# Substitutions in a nanobody against a T9SS sorting domain protein

A loop phenylalanine, with a leucine beside it, formed the most distinctive feature of the site on the target, a T9SS type A sorting domain-containing protein from Chitinophagaceae. Nearby strands offered a mixture of aliphatic and polar side chains. All structures and binding outcomes described here were computed, not measured.

Target sequence: MKKLYITLILILTLTCGSFAQRVYSSNNAIEVMVKIIRFYPNPATSVINFEFEAVDKSYTFQIYNFLGKKMADEPIANNKLSYNLENYYRGLYIFQVRDKGGNIVESGKFQVVK

Starting nanobody (VHH): EVQLLESGGGLVQAGDSLRLSCAASGRTSGTVTTGWFRQAPGKEREFVAAISWDGGSIYYADSVKGRFTISRDNAKNTVYLQMNSLKPEDTAIYYCAAIDLLPKLSDDAISNYAYWGQGTQVTVSS

Structure prediction before any mutation:
């Protein structure tokens, strides 16, 4: 199964990214393209920051609210992306990193509290 | 993969209450949000209510605020829709749907519900 590999990759990136990302999962360079080192604060009130291991403008970063509405979508052009949360309601948010082909390489969740 | 099964639909009178259940099975660990949608005959499917699986986020459509309550029981992997003060306008097939951390999220919020139940009919007579 190819579907099993996709599921395992998603679980590794979602649960504890630091453990799976520190050990090569493949001898290809694809595994280390663009990864989130940390995001903070979580929970967040007024701002959230995402720090990336590498910059690659062909990769994109998205934030969705818990209802599935896209809140942000931009290339990863800096080691750090910051978002003002003034127009974000309190609640759960989903983020995703996509590679050049549009494939999800990392995803996660953060909370907005007010 | 997540399977969703609605139950609790039926025929009731205006003013009555009804409780719908959405039982989830399969791989539920990646599910972020479960929502209820409804579709009346000849109309587009519309959002009703949603709850995050962590329970911290709840949202209602304006047409149901104050009458409907969404809740969850994580031990049973089940989301409930308590529908009070039912009106003939609430007549529809009610679907539960789920957002997961799967790869394909789009600009259209309803398209991000990757899993859908088969629906349960609610009919409210006047």

Numbering is sequential along each chain and follows no antibody scheme. Target residues are labelled as such, and all others belong to the nanobody.

In the starting model, Thr33, Ser57 and Tyr59 gathered around target Phe66, while Phe47, Tyr59 and Ile99 lay against target Leu67. The third binding loop, CDR3, hydrogen-bonded through its backbone to target Tyr64 and Arg98 and formed a salt bridge with target Lys70. Each candidate was made from, and compared with, the current lead, initially this design.

1. Ser57 to Phe in CDR2, together with Leu101 to Asn in CDR3, was predicted to be neutral. Phe57 gave up a hydrogen bond to the backbone of target Leu92 but spread across target Phe66, Gly91, Leu92 and Gln111. Asn101 lost the leucine's contact with target Ile94 and found no stable partner. Gains and losses may have cancelled, and neither substitution was kept.

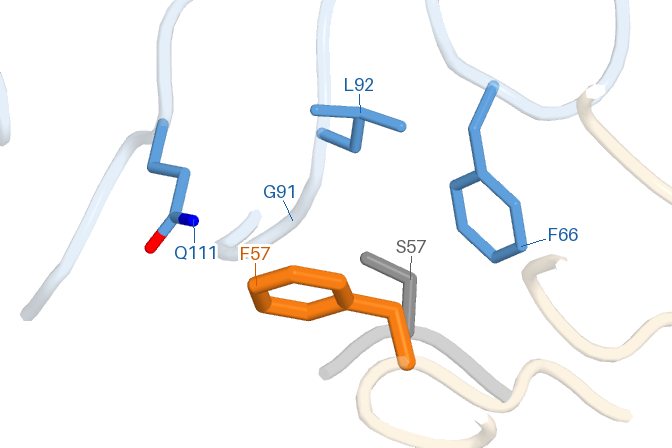
Ser57 to Phe, with the old side chain in gray, the new one in orange, and target Phe66, Gly91, Leu92 and Gln111 in blue. Here and below, any dashes link polar atoms that lie close in one sampled model; the description keeps to bonds found in a majority of the models.

2. Leu102 to Ser in CDR3 was favored by the calculation. The leucine had only grazed target Gln96, and the serine only grazed target Ile104. Its neighbors gained more: Leu101 added a backbone hydrogen bond to target Ser107 and contact with target Lys109, while Leu105 reached target Ile94. A small polar residue may have let the loop settle against the strands. This candidate became the current lead.

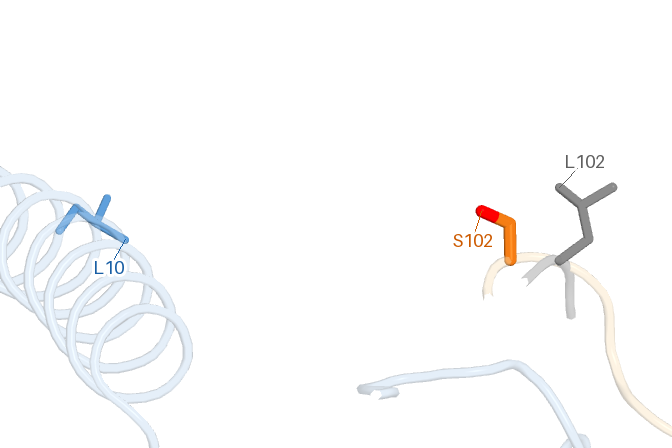
Leu102 to Ser, shown with target Leu10.

3. With Lys104 to Pro in CDR3, the design underperformed in silico. The lysine had rested against target Arg98 and Ile104, whereas proline retained only the latter. Elsewhere, despite some new contacts, Val32 parted from target Ile94, Ser52 from target Leu92 and Asp54 from target Gln111, suggesting a shift across the interface. The current lead was unchanged.

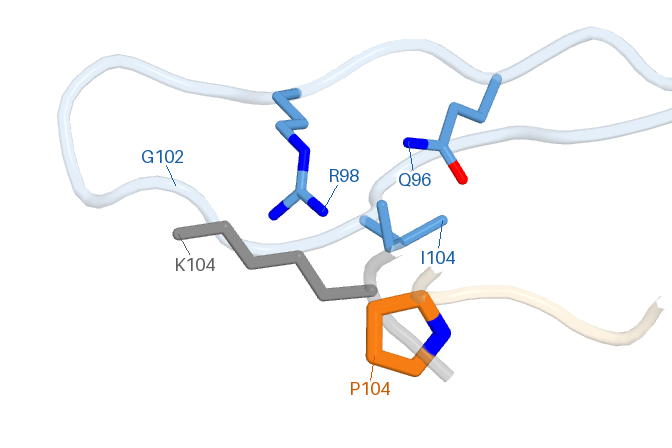
Lys104 to Pro, with target Gln96, Arg98, Gly102 and Ile104.

4. Leu105 to Lys in CDR3 was predicted to be harmful. The leucine had nestled among target Tyr64, Ile94 and Gln96, its backbone hydrogen-bonded to target Tyr64, Gln96 and Arg98. The variant could not be placed reliably on the target and was discarded. A positive charge was probably ill suited to a partly nonpolar patch near an arginine.

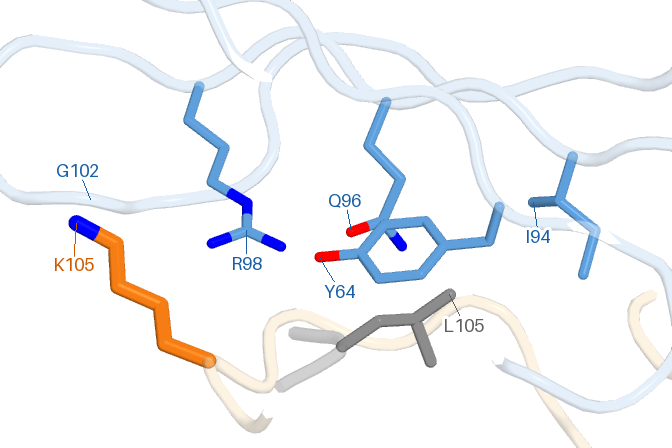
Leu105 to Lys, superimposed on the earlier design's pose, with target Tyr64, Ile94, Gln96 and Arg98.

5. Pro103 to Phe in CDR3 was predicted to be beneficial and was carried forward. Both residues made the same backbone hydrogen bond to target Gln96, and Leu101 lost its contact with target Lys109, so the contacts did not explain the gain. Releasing proline's constraint on the backbone was one possible cause.

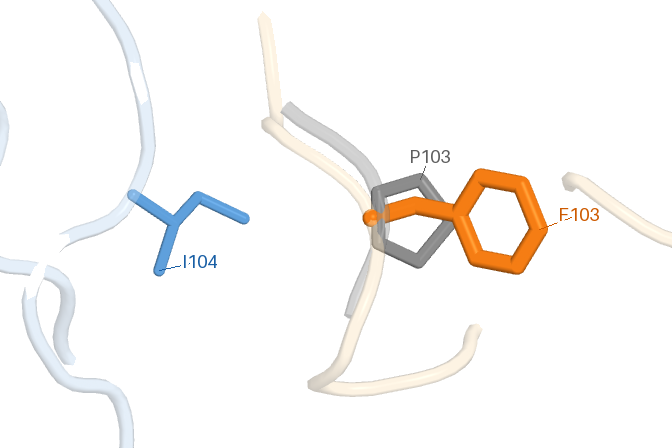
Pro103 to Phe, shown with target Ile104.

6. The CDR3 pair Leu105 to His and Tyr113 to Arg was strongly disfavored by the calculation. No dependable model of the complex emerged. Histidine put a polar ring where leucine had fitted against target Tyr64, Ile94 and Gln96, while arginine replaced a tyrosine that lightly touched target Leu67. Either could have been responsible, and both were dropped.

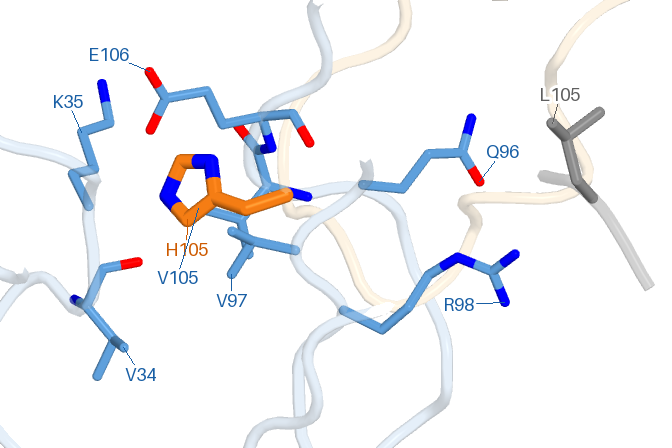
Leu105 to His, overlaid on the earlier design's pose, with target residues including Gln96, Val97 and Arg98.

7. Leu101 to Thr in CDR3 was predicted to be harmless, though it offered no clear advantage. Threonine preserved the contact with target Ile94 and the backbone hydrogen bonds to target Gln96 and Ser107. It no longer packed against target Ser107 and Gly108, while Val32 gained contact with target Lys109. Its methyl group may have supplied enough nonpolar surface. The current lead retained leucine.

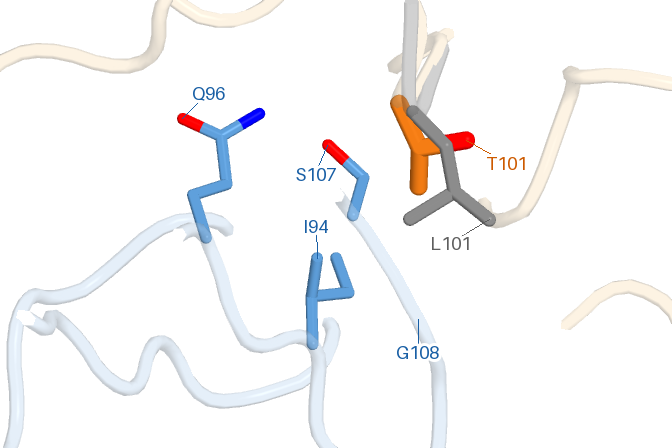
Leu101 to Thr, with target Ile94, Gln96, Ser107 and Gly108.

8. Ser106 to Ala in CDR3 underperformed severely in silico and was not kept. The serine had only brushed target Tyr64 and Gly68, yet removing its hydroxyl left the binding mode uncertain. Such light contacts did not account for the loss. The hydroxyl may instead have helped to shape the loop.

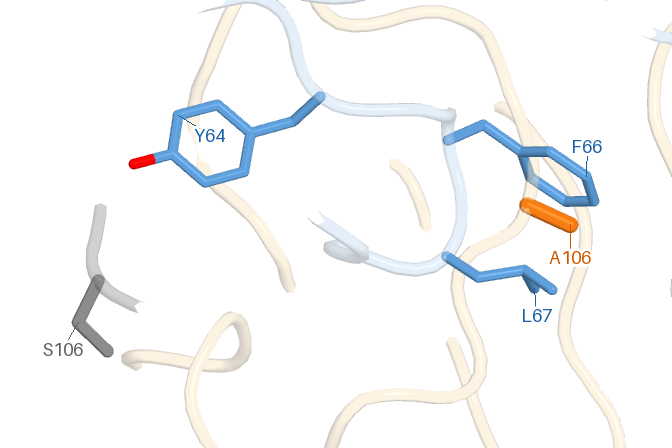
Ser106 to Ala, placed on the earlier design's pose, with target Tyr64, Phe66 and Leu67.

9. A candidate combining Tyr59 to Ser in CDR2 with Lys104 to Pro in CDR3 outperformed the current lead in silico and replaced it. Ser59 stayed against target Leu67 but, in this model, lacked the tyrosine's contact with target Phe66. Pro104 kept target Ile104 while losing target Arg98 and a hydrogen bond to the backbone of target Gly102. These losses did not explain the improvement. Because the same proline had been disfavored in candidate 3, either Ser59 outweighed its cost or the context, which now included Phe103, altered its effect.

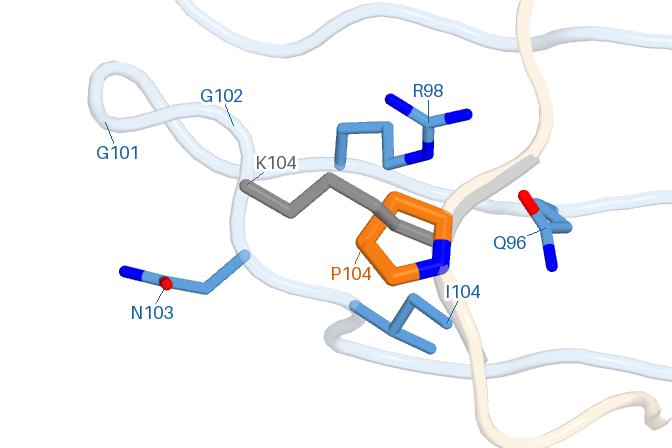
Lys104 to Pro, with target residues including Gln96, Arg98, Gly102 and Ile104.

10. Ser52 to Tyr in CDR2 was predicted to be highly deleterious. Tyrosine met target Phe66 and Leu92, as serine had, but Val32 lost target Ile94 and Asp54 lost its hydrogen bond to target Gln111. Asp107 also came near the like-charged target Asp73. The bulky ring probably displaced the nanobody, at a cost that a new hydrogen bond from Tyr113 to the backbone of target Leu67 could not repay. Serine stayed.

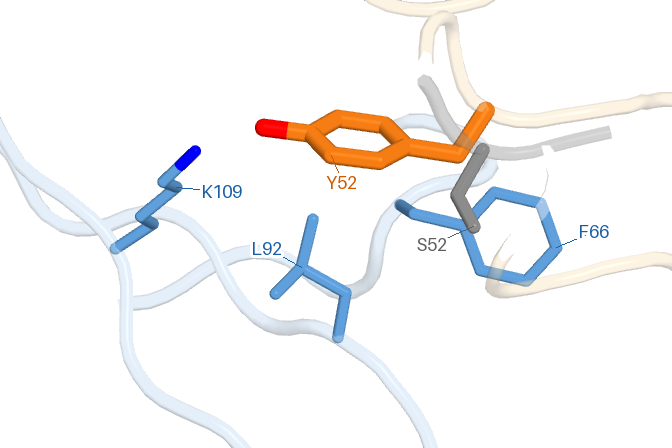
Ser52 to Tyr, with target Phe66, Leu92 and Lys109.

11. Ser52 to Lys in CDR2 and Leu101 to Ile in CDR3 were together heavily disfavored by the calculation and were set aside. The complex could not be modelled with confidence. Lysine may have been too long and too polar beside target Phe66 and Leu92. Isoleucine might have disturbed the packing on target Ile94, although the similarly branched threonine had been tolerated. The two effects could not be separated.

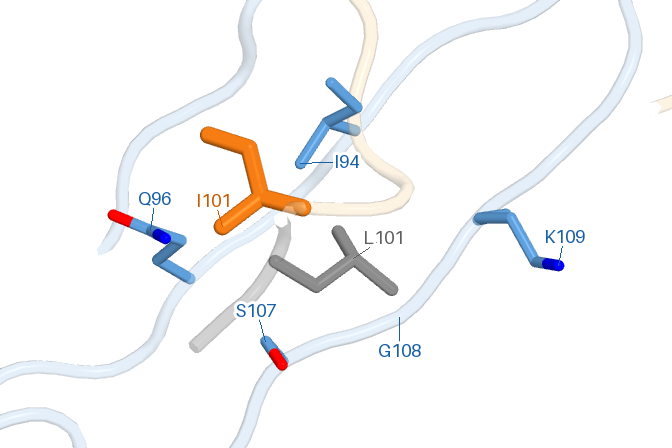
Leu101 to Ile, superimposed on the earlier design's pose, with target Ile94, Gln96, Ser107, Gly108 and Lys109.

12. When Phe103 to Tyr was paired with Asn112 to Tyr, both in CDR3, the candidate greatly underperformed in silico and gave no trustworthy complex. Phe103 had bonded to target Gln96 through its backbone, which tyrosine could in principle also do. Asn112 had hydrogen-bonded to the backbone of target Gly68, a link that a much longer side chain might not reproduce. Neither substitution was tested alone, and neither was adopted.

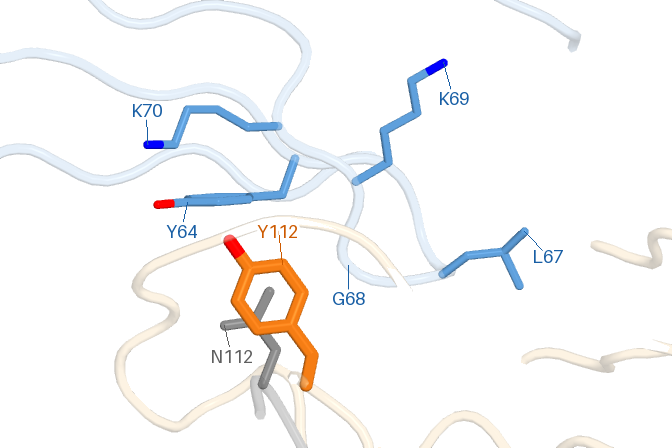
Asn112 to Tyr, with target Tyr64, Leu67, Gly68, Lys69 and Lys70.

13. Ser106 to Asn with Tyr113 to Asn, both in CDR3, was predicted to be very harmful and was discarded. The nanobody's placement was unresolved. Ser106 had merely skirted target Tyr64 and Gly68, and Tyr113 target Leu67, so the contacts offered little explanation. The result was consistent with a structural role for Ser106, but the loss of the tyrosine could also have mattered.

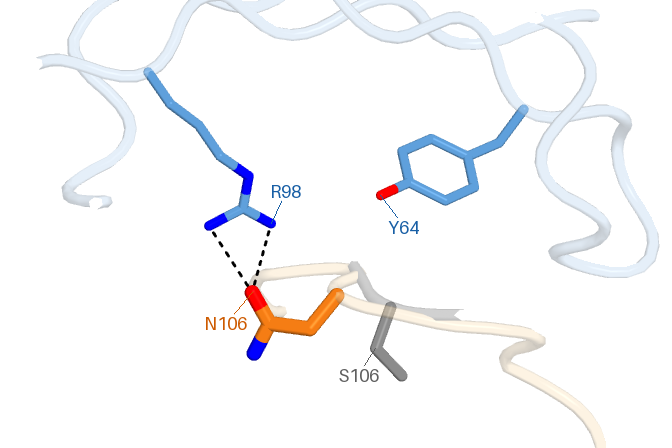
Ser106 to Asn, with target Tyr64 and Arg98.

14. For Asp107 to Leu in CDR3, the predicted effect was strongly deleterious. The substitution removed the carboxylate that formed a salt bridge with target Lys70, and no reliable binding geometry remained. The charge pair probably helped to hold this part of the loop, as a hydrocarbon side chain could not. Aspartate was retained.

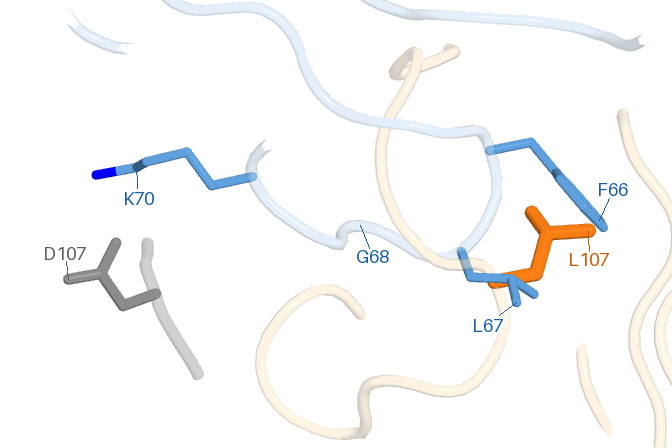
Asp107 to Leu, overlaid on the earlier design's pose, with target Phe66, Leu67, Gly68 and Lys70.

15. Ile99 to Thr and Phe103 to Ile, both in CDR3, underperformed by a wide margin in silico, leaving the bound arrangement in doubt. Threonine offered less nonpolar surface where Ile99 had lain against target Leu67. A beta-branched residue at position 103 might also have strained the backbone that bonded to target Gln96. The cause could not be assigned, and the current lead stood.

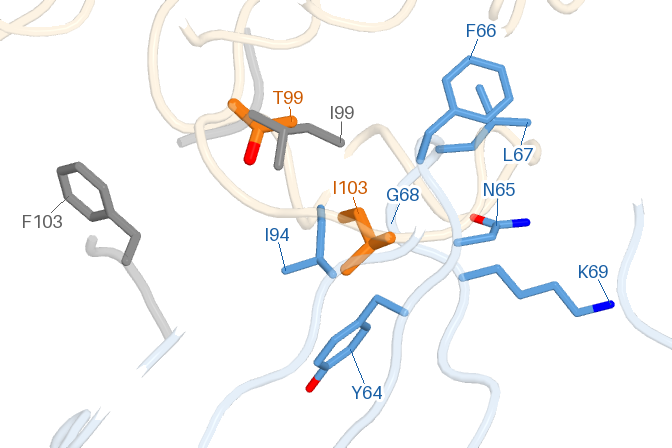
Phe103 to Ile and Ile99 to Thr, placed on the earlier design's pose, with target residues including Tyr64, Phe66, Leu67 and Ile94.

16. Leu101 to Ser in CDR3 was sharply disfavored by the calculation and was dropped. Leucine had covered target Ile94, Ser107 and Lys109, whereas the variant had no well-defined position on the target. Comparison with threonine suggested a need for some side-chain bulk. A strict need for hydrophobicity was less certain, since asparagine had been tolerated alongside Phe57 in candidate 1.

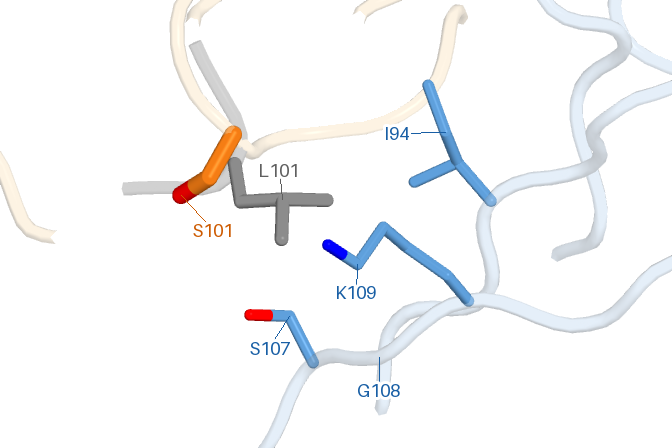
Leu101 to Ser, superimposed on the earlier design's pose, with target Ile94, Ser107, Gly108 and Lys109.

17. Leu105 to Ile in CDR3 was predicted to be markedly harmful. Isoleucine still lay against target Tyr64 and Gln96, but it lost contact with target Ile94 and the backbone hydrogen bond to target Gln96. Since the two isomers are similarly hydrophobic, shape was the likely cause: isoleucine branches closer to the backbone. Leucine remained in place.

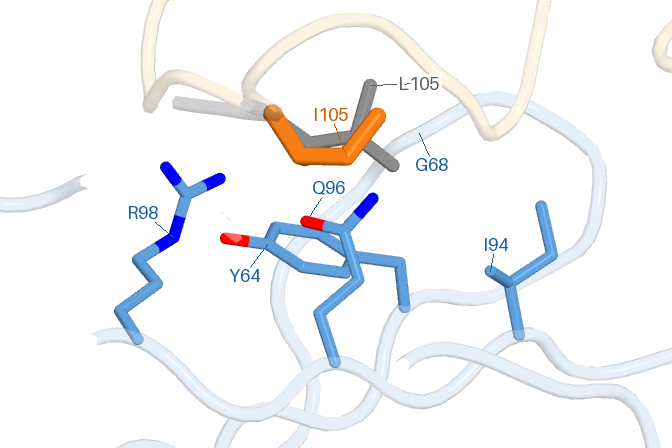
Leu105 to Ile, with target Tyr64, Gly68, Ile94, Gln96 and Arg98.

18. Ala109 to Pro in CDR3 was favored by the calculation and entered the current lead. Alanine had made glancing contact with target Leu67, and proline extended this only to a light touch on target Gly68. That difference explained little, but proline may have stiffened the loop in a suitable conformation.

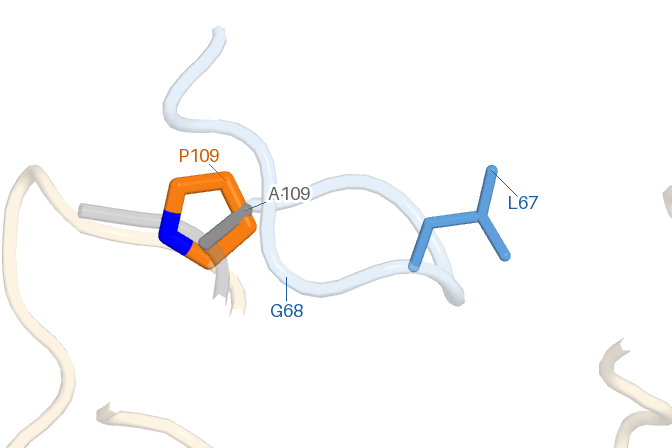
Ala109 to Pro, with target Leu67 and Gly68.

19. Ser52 to Val in CDR2 was predicted to be neutral and was not carried forward. Valine touched target Phe66 and Leu92, whereas serine in the current lead reached only the latter. Asp54 exchanged its hydrogen bond to target Gln111 for a salt bridge with target Lys109. The position apparently had room for a compact nonpolar group, without benefiting from one.

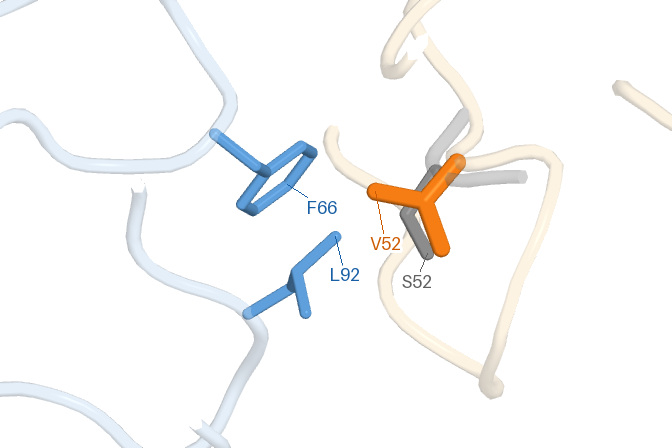
Ser52 to Val, with target Phe66 and Leu92.

The best design overall was candidate 18, which carried Tyr59 to Ser, Leu102 to Ser, Pro103 to Phe, Lys104 to Pro and Ala109 to Pro. It far outperformed the starting nanobody in silico, and its interface was predicted with confidence.

Final sequence: EVQLLESGGGLVQAGDSLRLSCAASGRTSGTVTTGWFRQAPGKEREFVAAISWDGGSISYADSVKGRFTISRDNAKNTVYLQMNSLKPEDTAIYYCAAIDLSFPLSDDPISNYAYWGQGTQVTVSS

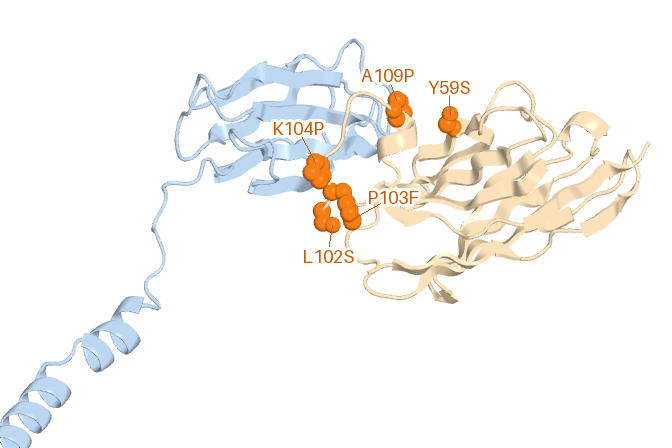
The whole final complex, with the target in pale blue, the nanobody in pale orange and the side chains that differ from the start as orange spheres.

Against this target, the predictions favored a CDR3 whose backbone, at positions 101, 103 and 105, hydrogen-bonded to the strands around target Gln96. Position 105 called for leucine against target Tyr64 and Ile94, and position 101 accepted leucine or threonine. Aspartate was preferred at 107, opposite target Lys70, and serine at 106. Around the target's Phe66 and Leu67 loop, the final model placed nonpolar Phe47 and Ile99, small Ser57 and Ser59, and hydrogen-bonding Thr33 and Asn112, although none was tested alone.

The favored single substitutions lay where side chains made little direct contact: serine at 102, phenylalanine at 103 and proline at 109. Proline at 104 was favored only in company with Ser59, after Phe103 was in place. The predictions argued against a large residue at 52, serine at 101, a charge or altered branching at 105, removal of the hydroxyl at 106, and loss of the salt bridge at 107.